# Reading the interface of a minibinder for ribonuclease VapC

The binder covers a mostly helical surface of VapC, a bacterial ribonuclease, where nonpolar side chains lie among polar residues and short loops. The binder itself is a three-helix minibinder of 85 residues.

Target sequence: MELVIDTSALMAVLTGEATRDLLIARTQGSELLAPGSVHWEIGNAFSSMLKRRRLRLPEVQMALTAYSQIPIRFVEVELASALELADRFGLYAYDAYLVACARRQRAPLLTLDARLGRAAGEAGVKVFEVPV

Starting binder sequence: TFGLIFQILFAYAFIFGLYYGSKEYEKEYKKPKKEFKKEFKKIMKEKMKDDDDEDEVEKEIKKMLKEIDKEFEKIKKEVEEEHKQ

Computed backbone of the complex, before any changes:
């Protein structure tokens, strides 16, 4: 089963939060897909945590080692196609990349972000939400 | 800080769950474990480089690596039990 995974779900995994068992159950034996933008979003997320002193650099380095071991197939998303979705559904670009990825791959979206989940659903994407 | 690094180990239950059922599962388990331990050792040596007693630093790092081995084994067993159900 192919699943598109977003940064919110990856960050929950990488920082060891209470959703572990549910994330394992949802992803067991699956192939994870993501637009390349998720890679940069991971960087932004950890940079924010460093700036707010939620993590220190050694912890981020360990989390990035784990991130590098997650088997994710990064897929191309055409910018023009993503921006058409952004305009149509009122999405920011990074959300539009996720929606475009899920639509093209005909794969559900796994996210902890309820706003993204609702927007993806409106765009016809099946969504697996994980409670925070 | 050591507790937060152990929380990152829960990501490996997720990772191993993605590989479960592969005939190469044992290889895919050993590589992520090896890379985690390598990075942990590097970080701890850098953090402790101002310590005067190098032998005690190496002993402490070795002790921590043994605890990490135990956690990885627990995670592997949990993933295997979850899949059997």
């Amino acid at each position: 089963m192919e699943l598109v995974i977003d940064t919110s779900a990856l960050m929950a995994v990488l920082t060891g939060e209470a959703t572990r068992d549910l994330l394992i159950a949802r992803t067991q034996g699956s192939e994870l897909l993501a637009p390349g933008s998720v890679h940069w979003e991971i960087g932004n997320a950890f940079s924010s945590m460093l700036k707010r002193r939620r993590l220190r650099l050694p912890e981020v380095q360990m989390a990035l080692t784990a991130y590098s071991q997650i088997p994710i197939r990064f897929v191309e998303v055409e910018l023009a196609s993503a921006l058409e979705l952004a305009d149509r559904f009122g999405l920011y670009a990074y959300d539009a990349y996720l929606v475009a990825c899920a639509r093209r791959q005909r794969a559900p979206l796994l996210t902890l972000d309820a706003r993204l989940g609702r927007a993806a659903g409106e765009a016809g994407v099946k969504v697996f939400e994980v409670p925070v | 800080t050591f507790g937060l690094i152990f929380q990152i180990l829960f990501a490996y239950a997720f990772i191993f769950g993605l590989y479960y059922g592969s005939k190469e599962y044992e290889k895919e388990y050993k590589k992520p474990k090896k890379e985690f331990k390598k990075e942990f050792k590097k970080i701890m040596k850098e953090k402790m480089k101002d310590d005067d007693d190098e032998d005690e630093v190496e002993k402490e790092i070795k002790k921590m690596l043994k605890e990490i081995d135990k956690e990885f084994e627990k995670i592997k067993k949990e993933v295997e039990e979850e899949h059997k159900q």

All structures and binding effects here are computed, not measured, and may be mistaken. Each mutant carries one or more swaps in the template, meaning the best binder so far, which at first is the starting design.

## Mutant 1

Problem: Binder F10, in helix 1, rests against target R20. Identify the impact of F to G at position 10 on binding strength.

Solution: Predicted binding strength increases greatly. G10 hardly reaches R20, but binder Q7 gains hydrogen bonds with target R20 and the backbone of target G16. Removing the ring probably lets the helix settle closer. This mutant becomes the template.

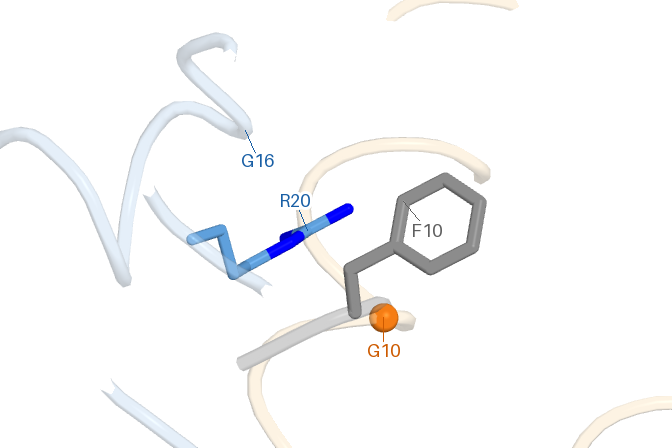
F to G at position 10 near target G16 and R20, with the old side chain gray, the new one orange and target residues blue. Dashes in these pictures mark polar contacts in a single prediction; the discussion ignores those that don't recur across predictions.

## Mutant 2

Problem: Binder G17 shares a backbone hydrogen bond with target G29, and binder Y19 lies on target P71. Do G to A at position 17 and Y to F at position 19 make a weaker binder?

Solution: No, predicted binding is about unchanged, and the template stays. A17 loses the hydrogen bond, while F19 still covers P71. Adding a methyl group and removing a hydroxyl seem to be tolerable changes here.

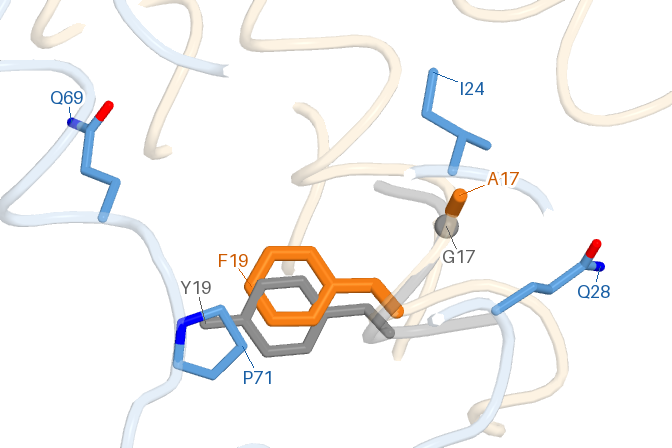
G to A at position 17 and Y to F at position 19, with target I24, Q28 and P71.

## Mutant 3

Problem: Binder I8, in helix 1, touches target E59 and A63. What's the likely effect of I to W at position 8?

Solution: A large loss in binding is predicted. W8 additionally reaches target L14, T15 and M62, but hydrogen bonds from binder Q7 and Y12 to target G16 and Q69 disappear. The bulky indole may wedge the helix out of place.

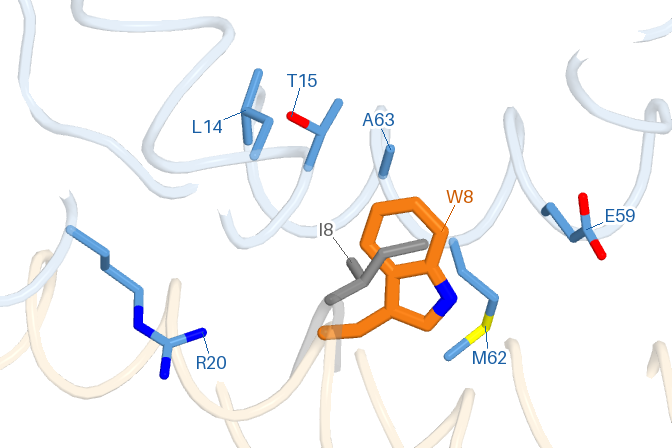
I to W at position 8 among target L14, T15, E59, M62 and A63.

## Mutant 4

Problem: Binder L18 nestles among target T27, L32 and P71, and binder E39, in helix 2, meets target M62. Up, down or flat: how do L to Y at position 18 and E to D at position 39 affect binding?

Solution: Sharply down, by prediction. Both positions keep their partners, and Y18 adds a hydrogen bond to the backbone of target S30. The ring may crowd a site suited to leucine, but neither swap can be blamed alone.

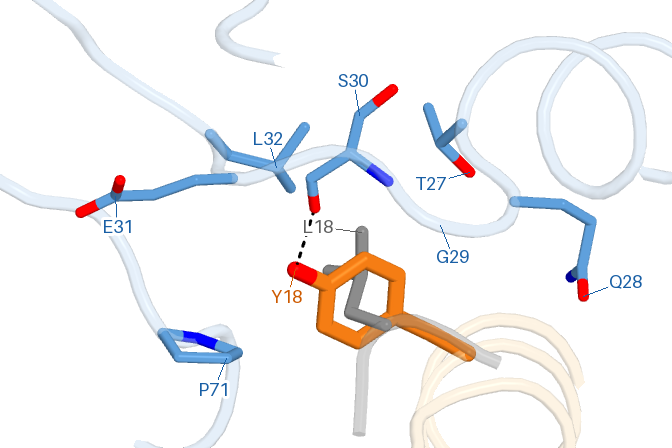
L to Y at position 18 beside target T27, S30, L32 and P71.

## Mutant 5

Problem: Binder T1 makes a backbone hydrogen bond to target E59, and binder F40 leans on target M62. Does a mutant with T to N at position 1 and F to H at position 40 outperform the template?

Solution: No, it is predicted to underperform by far. N1 loses the hydrogen bond, and H40 puts a more polar ring against the nonpolar M62. Either change could be costly.

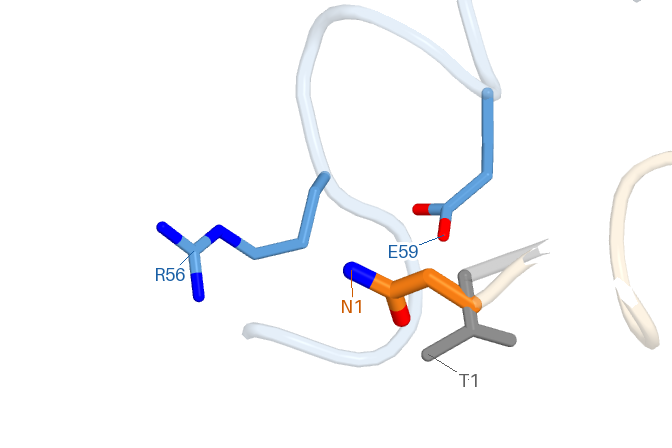
T to N at position 1 near target R56 and E59.

## Mutant 6

Problem: Binder G17 meets the target loop at G29, backbone to backbone. Does G to Y at position 17 compromise recognition of the target?

Solution: Yes, predicted recognition is compromised. Y17 lies against target I24 and Q28, and the G29 hydrogen bond goes. Mutant 2 loses that bond without penalty, so tyrosine's bulk is the likelier cause.

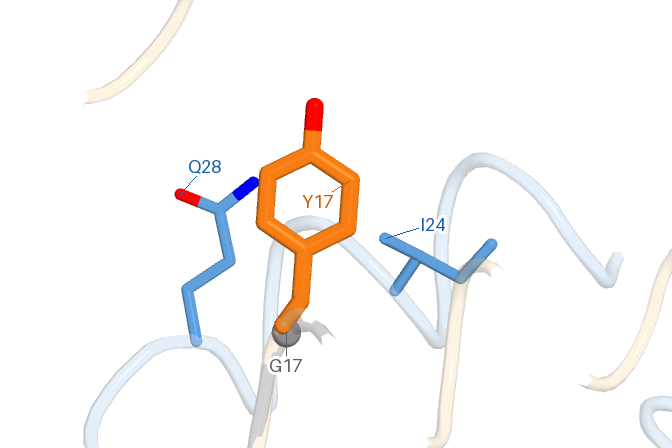
G to Y at position 17 beside target I24 and Q28.

## Mutant 7

Problem: Binder I8 contacts target E59 and A63, while binder K31 grazes target Q69. Identify the impact of I to F at position 8 with K to T at position 31.

Solution: Predicted binding strength decreases. F8 adds target L14 and L55 to its neighbors, T31 stays marginal, and binder Y12 no longer rests on Q69. The echo of mutant 3 suggests that rings fit position 8 poorly, though T31 may contribute.

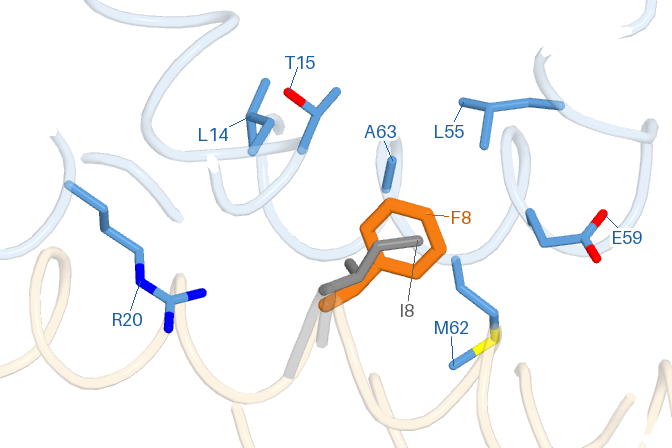
I to F at position 8 among target L14, L55, E59 and A63.

## Mutant 8

Problem: Binder I43, in helix 2, sits against target P58, Q61 and M62. Does I to M at position 43 make a weaker binder?

Solution: No, computed binding is much the same. M43 gives up Q61 but keeps P58 and M62, so a flexible nonpolar chain appears to serve as well as a branched one. The template keeps I43.

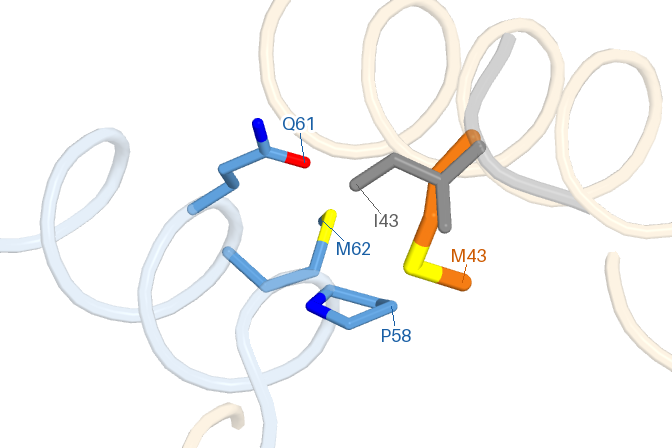
I to M at position 43 with target P58, Q61 and M62.

## Mutant 9

Problem: Binder T1 has a backbone hydrogen bond to target E59, and binder P32, in helix 2, only brushes target Q69. What's the likely effect of T to S at position 1 with P to N at position 32?

Solution: A gain in binding is expected. S1 keeps the E59 bond, and N32 lies against Q69 and hydrogen-bonds to it. The gain could come from that contact, from freeing the backbone of proline's constraint, or from the serine. Both swaps join G10 in the template.

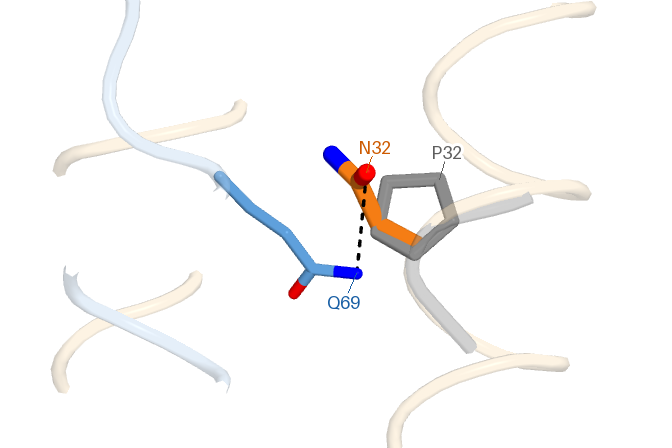
P to N at position 32 beside target Q69.

## Mutant 10

Problem: Binder Y19 rests on target P71. Up, down or flat: how does Y to F at position 19 alone affect binding?

Solution: Flat, in the prediction. F19 keeps the contact, suggesting that the proline needs only a ring to lie against and that the hydroxyl adds little. The template keeps Y19.

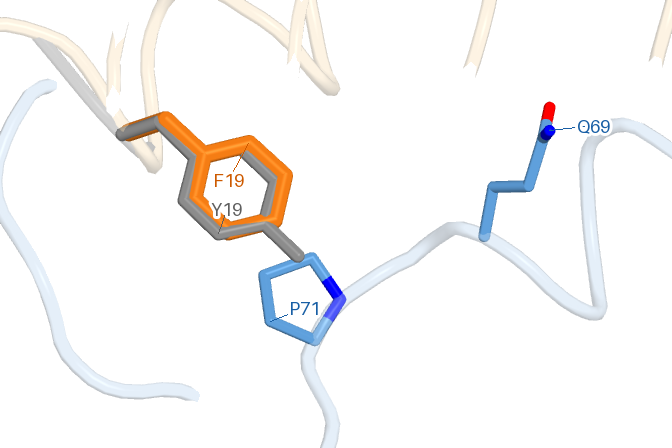
Y to F at position 19 near target Q69 and P71.

## Mutant 11

Problem: Binder A11, in helix 1, faces target V13 and L14. Does the mutant with A to E at position 11 outperform the template?

Solution: No, its predicted binding is far poorer. E11 keeps both neighbors and reaches target A66. This probably forces a charged group into a tight, nonpolar space, with little to repay the loss of its surrounding water.

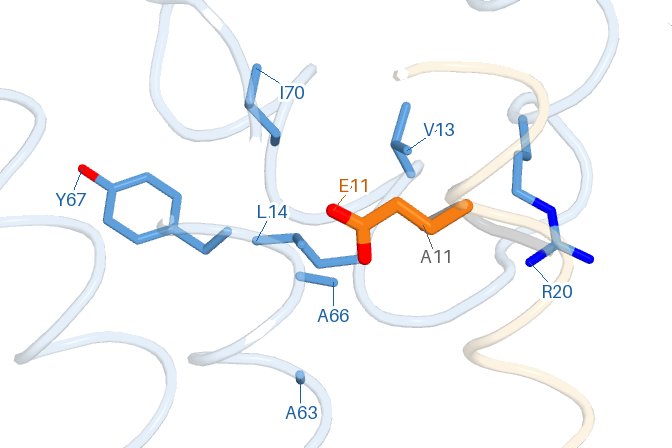
A to E at position 11 among target V13, L14 and A66.

## Mutant 12

Problem: Binder N32 touches and hydrogen-bonds to target Q69. Does N to S at position 32 compromise recognition?

Solution: No, modelled recognition is essentially unaffected. S32 scarcely reaches Q69, while binder Q7 regains its bond to the backbone of target G16. Either that compensates or the Q69 bond matters little. The template keeps N32.

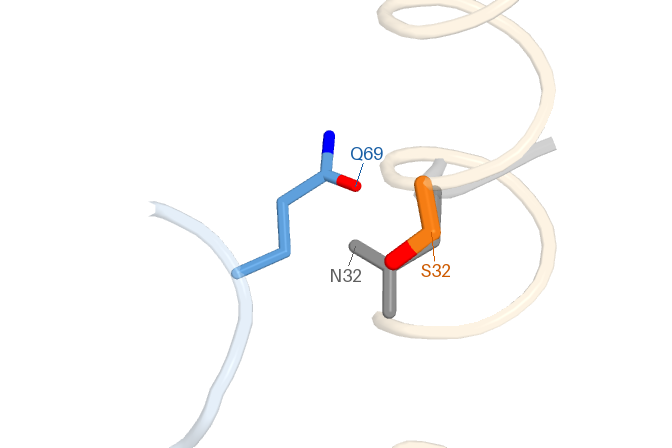
N to S at position 32 beside target Q69.

## Mutant 13

Problem: Binder A11 touches target V13 and L14, and binder F36 lies on target M62. Identify the impact of A to Q at position 11 with F to W at position 36.

Solution: Predicted binding strength decreases steeply. Q11 hydrogen-bonds to the L14 backbone and reaches target A66 but loses V13, while W36 stays on M62. Taken with mutant 11, this suggests that even an uncharged long chain crowds position 11, although W36 may share the blame.

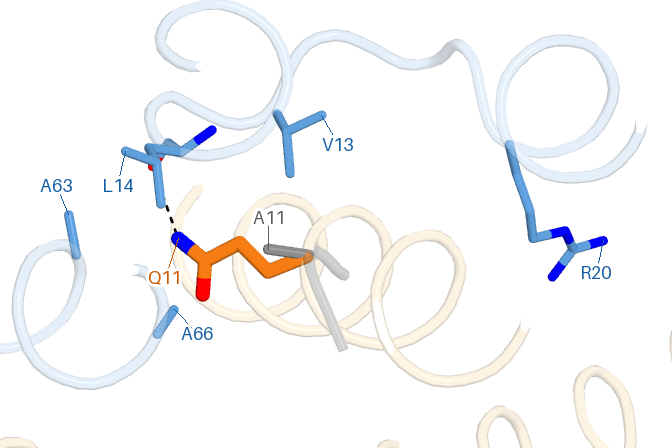
A to Q at position 11 among target V13, L14 and A66.

## Mutant 14

Problem: Binder H83, in helix 3, leans on target Q28. Does H to T at position 83 make a weaker binder?

Solution: No, predicted binding holds about level, and the template stays. T83 nearly loses touch with Q28, so this outlying contact probably contributes little.

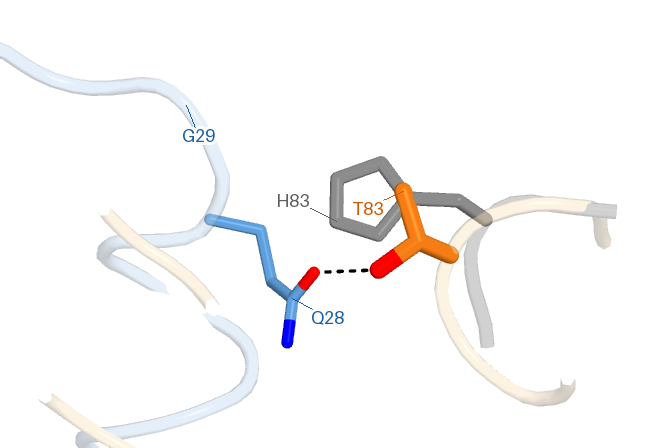
H to T at position 83 near target Q28 and G29.

## Mutant 15

Problem: Binder N32 hydrogen-bonds to target Q69, and binder E39 touches target M62. What's the likely effect of N to T at position 32 with E to L at position 39?

Solution: A large loss in binding is expected. T32 has no lasting target contact, L39 meets target M62 and T65, and binder S1 and I43 lose hold of target E59 and Q61, respectively. Such scattered losses hint that the binder shifts, through either swap or both.

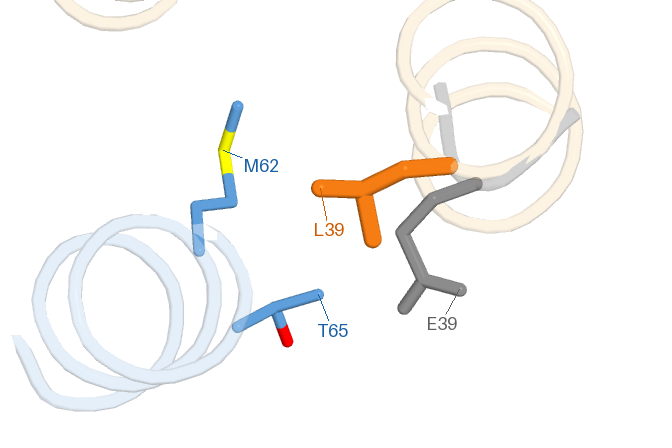
E to L at position 39 near target M62 and T65, with the old binder laid onto the new pose.

## Mutant 16

Problem: Binder F14, in helix 1, is surrounded by target V13, I24, T27, L32 and I70. Up, down or flat: how does F to R at position 14 affect binding?

Solution: Far down, by prediction. The mutant cannot be placed reliably on the target, so its contacts are unknown. Trading an aromatic ring for a charge in this hydrophobic pocket probably removes a central anchor.

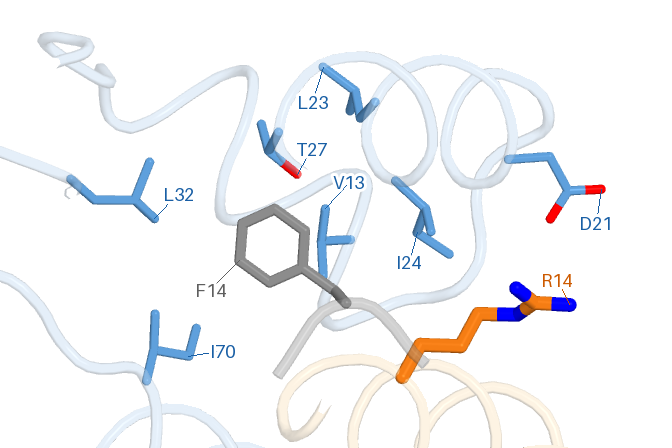
F to R at position 14, laid onto the earlier design's pose, among target V13, I24, T27, L32 and I70.

## Mutant 17

Problem: Binder I15 contacts target A66, Q69 and I70, and binder L18 contacts target T27, L32 and P71. Does a mutant with I to L at position 15 and L to D at position 18 outperform the template?

Solution: No, it is predicted to underperform badly, and no trustworthy bound arrangement emerges. Aspartate on a largely nonpolar patch is the chemically harsher change, but the altered branching at position 15 may also matter.

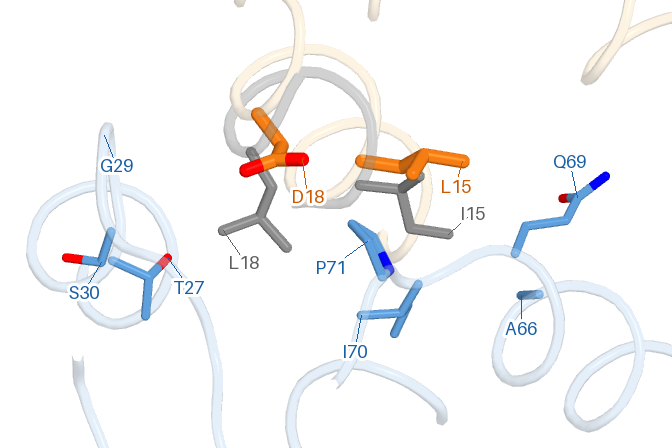
I to L at position 15 and L to D at position 18, with target T27, A66, I70 and P71.

## Mutant 18

Problem: Binder F40 rests on target M62, and binder H83 on target Q28. Do F to I at position 40 and H to S at position 83 compromise recognition?

Solution: No, computed recognition is about the same, and neither swap is kept. I40 still meets M62, while S83 only skims Q28. Position 40 seems able to manage with a nonpolar chain that has no ring.

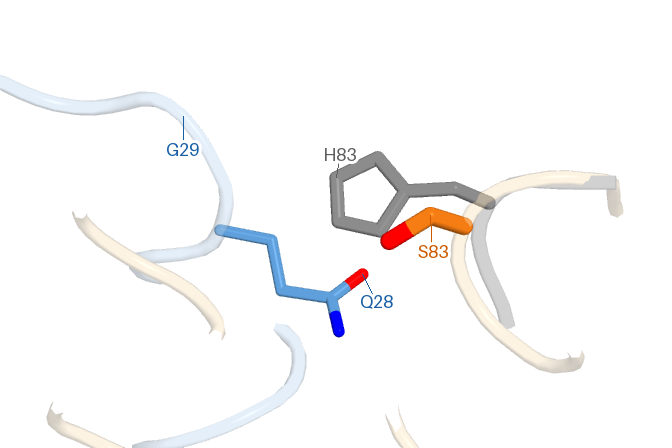
H to S at position 83 near target Q28 and G29.

## Mutant 19

Problem: Binder Q7 and G17 make backbone hydrogen bonds with target R20 and G29, respectively. Identify the impact of Q to I at position 7 with G to A at position 17.

Solution: Predicted binding strength is essentially unaffected, and the template stays. Both bonds persist, plausibly because backbone bonds can survive a change of side chain as long as the new one fits.

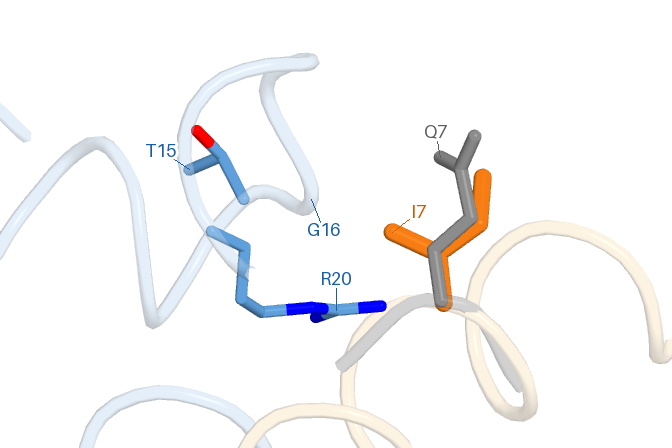
Q to I at position 7 near target T15, G16 and R20.

## What this target wants

The best design is mutant 9, which carries F to G at position 10, T to S at position 1 and P to N at position 32. It is predicted to bind far better than the starting design.

Final binder sequence: SFGLIFQILGAYAFIFGLYYGSKEYEKEYKKNKKEFKKEFKKIMKEKMKDDDDEDEVEKEIKKMLKEIDKEFEKIKKEVEEEHKQ

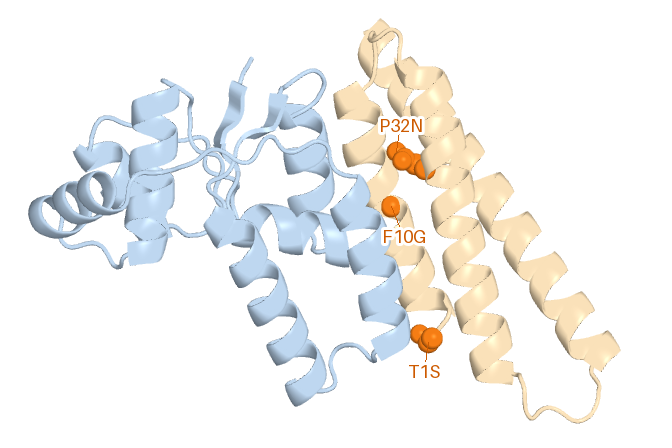
The final complex, with the target pale blue, the binder pale orange and the side chains that differ from the start as orange spheres.

The predictions favor a close-fitting, nonpolar face on binder helix 1. Aromatic F14 fills the pocket lined by target V13, I24, T27, L32 and I70, supported by the binder's aliphatic I8, I15 and L18. Small binder residues are favored in between: glycine at 10, alanine at 11, and glycine or alanine at 17. Either tyrosine or phenylalanine at 19 covers target P71.

On binder helix 2, F36, F40 and I43 gather around target M62, with isoleucine tolerated at 40 and methionine at 43. Asparagine and serine do about equally well at 32, near target Q69, and the side chains at binder positions 7 and 83 appear to matter little.

The predictions disfavor large rings at binder positions 8, 10 and 17, long polar chains at 11, and arginine at 14. Replacing binder L18 or E39 also calls for caution, though that evidence comes only from paired swaps. On this surface, extra contacts often accompany poorer predicted binding, so a side chain that fits the space is a better choice than one that simply reaches more of the target.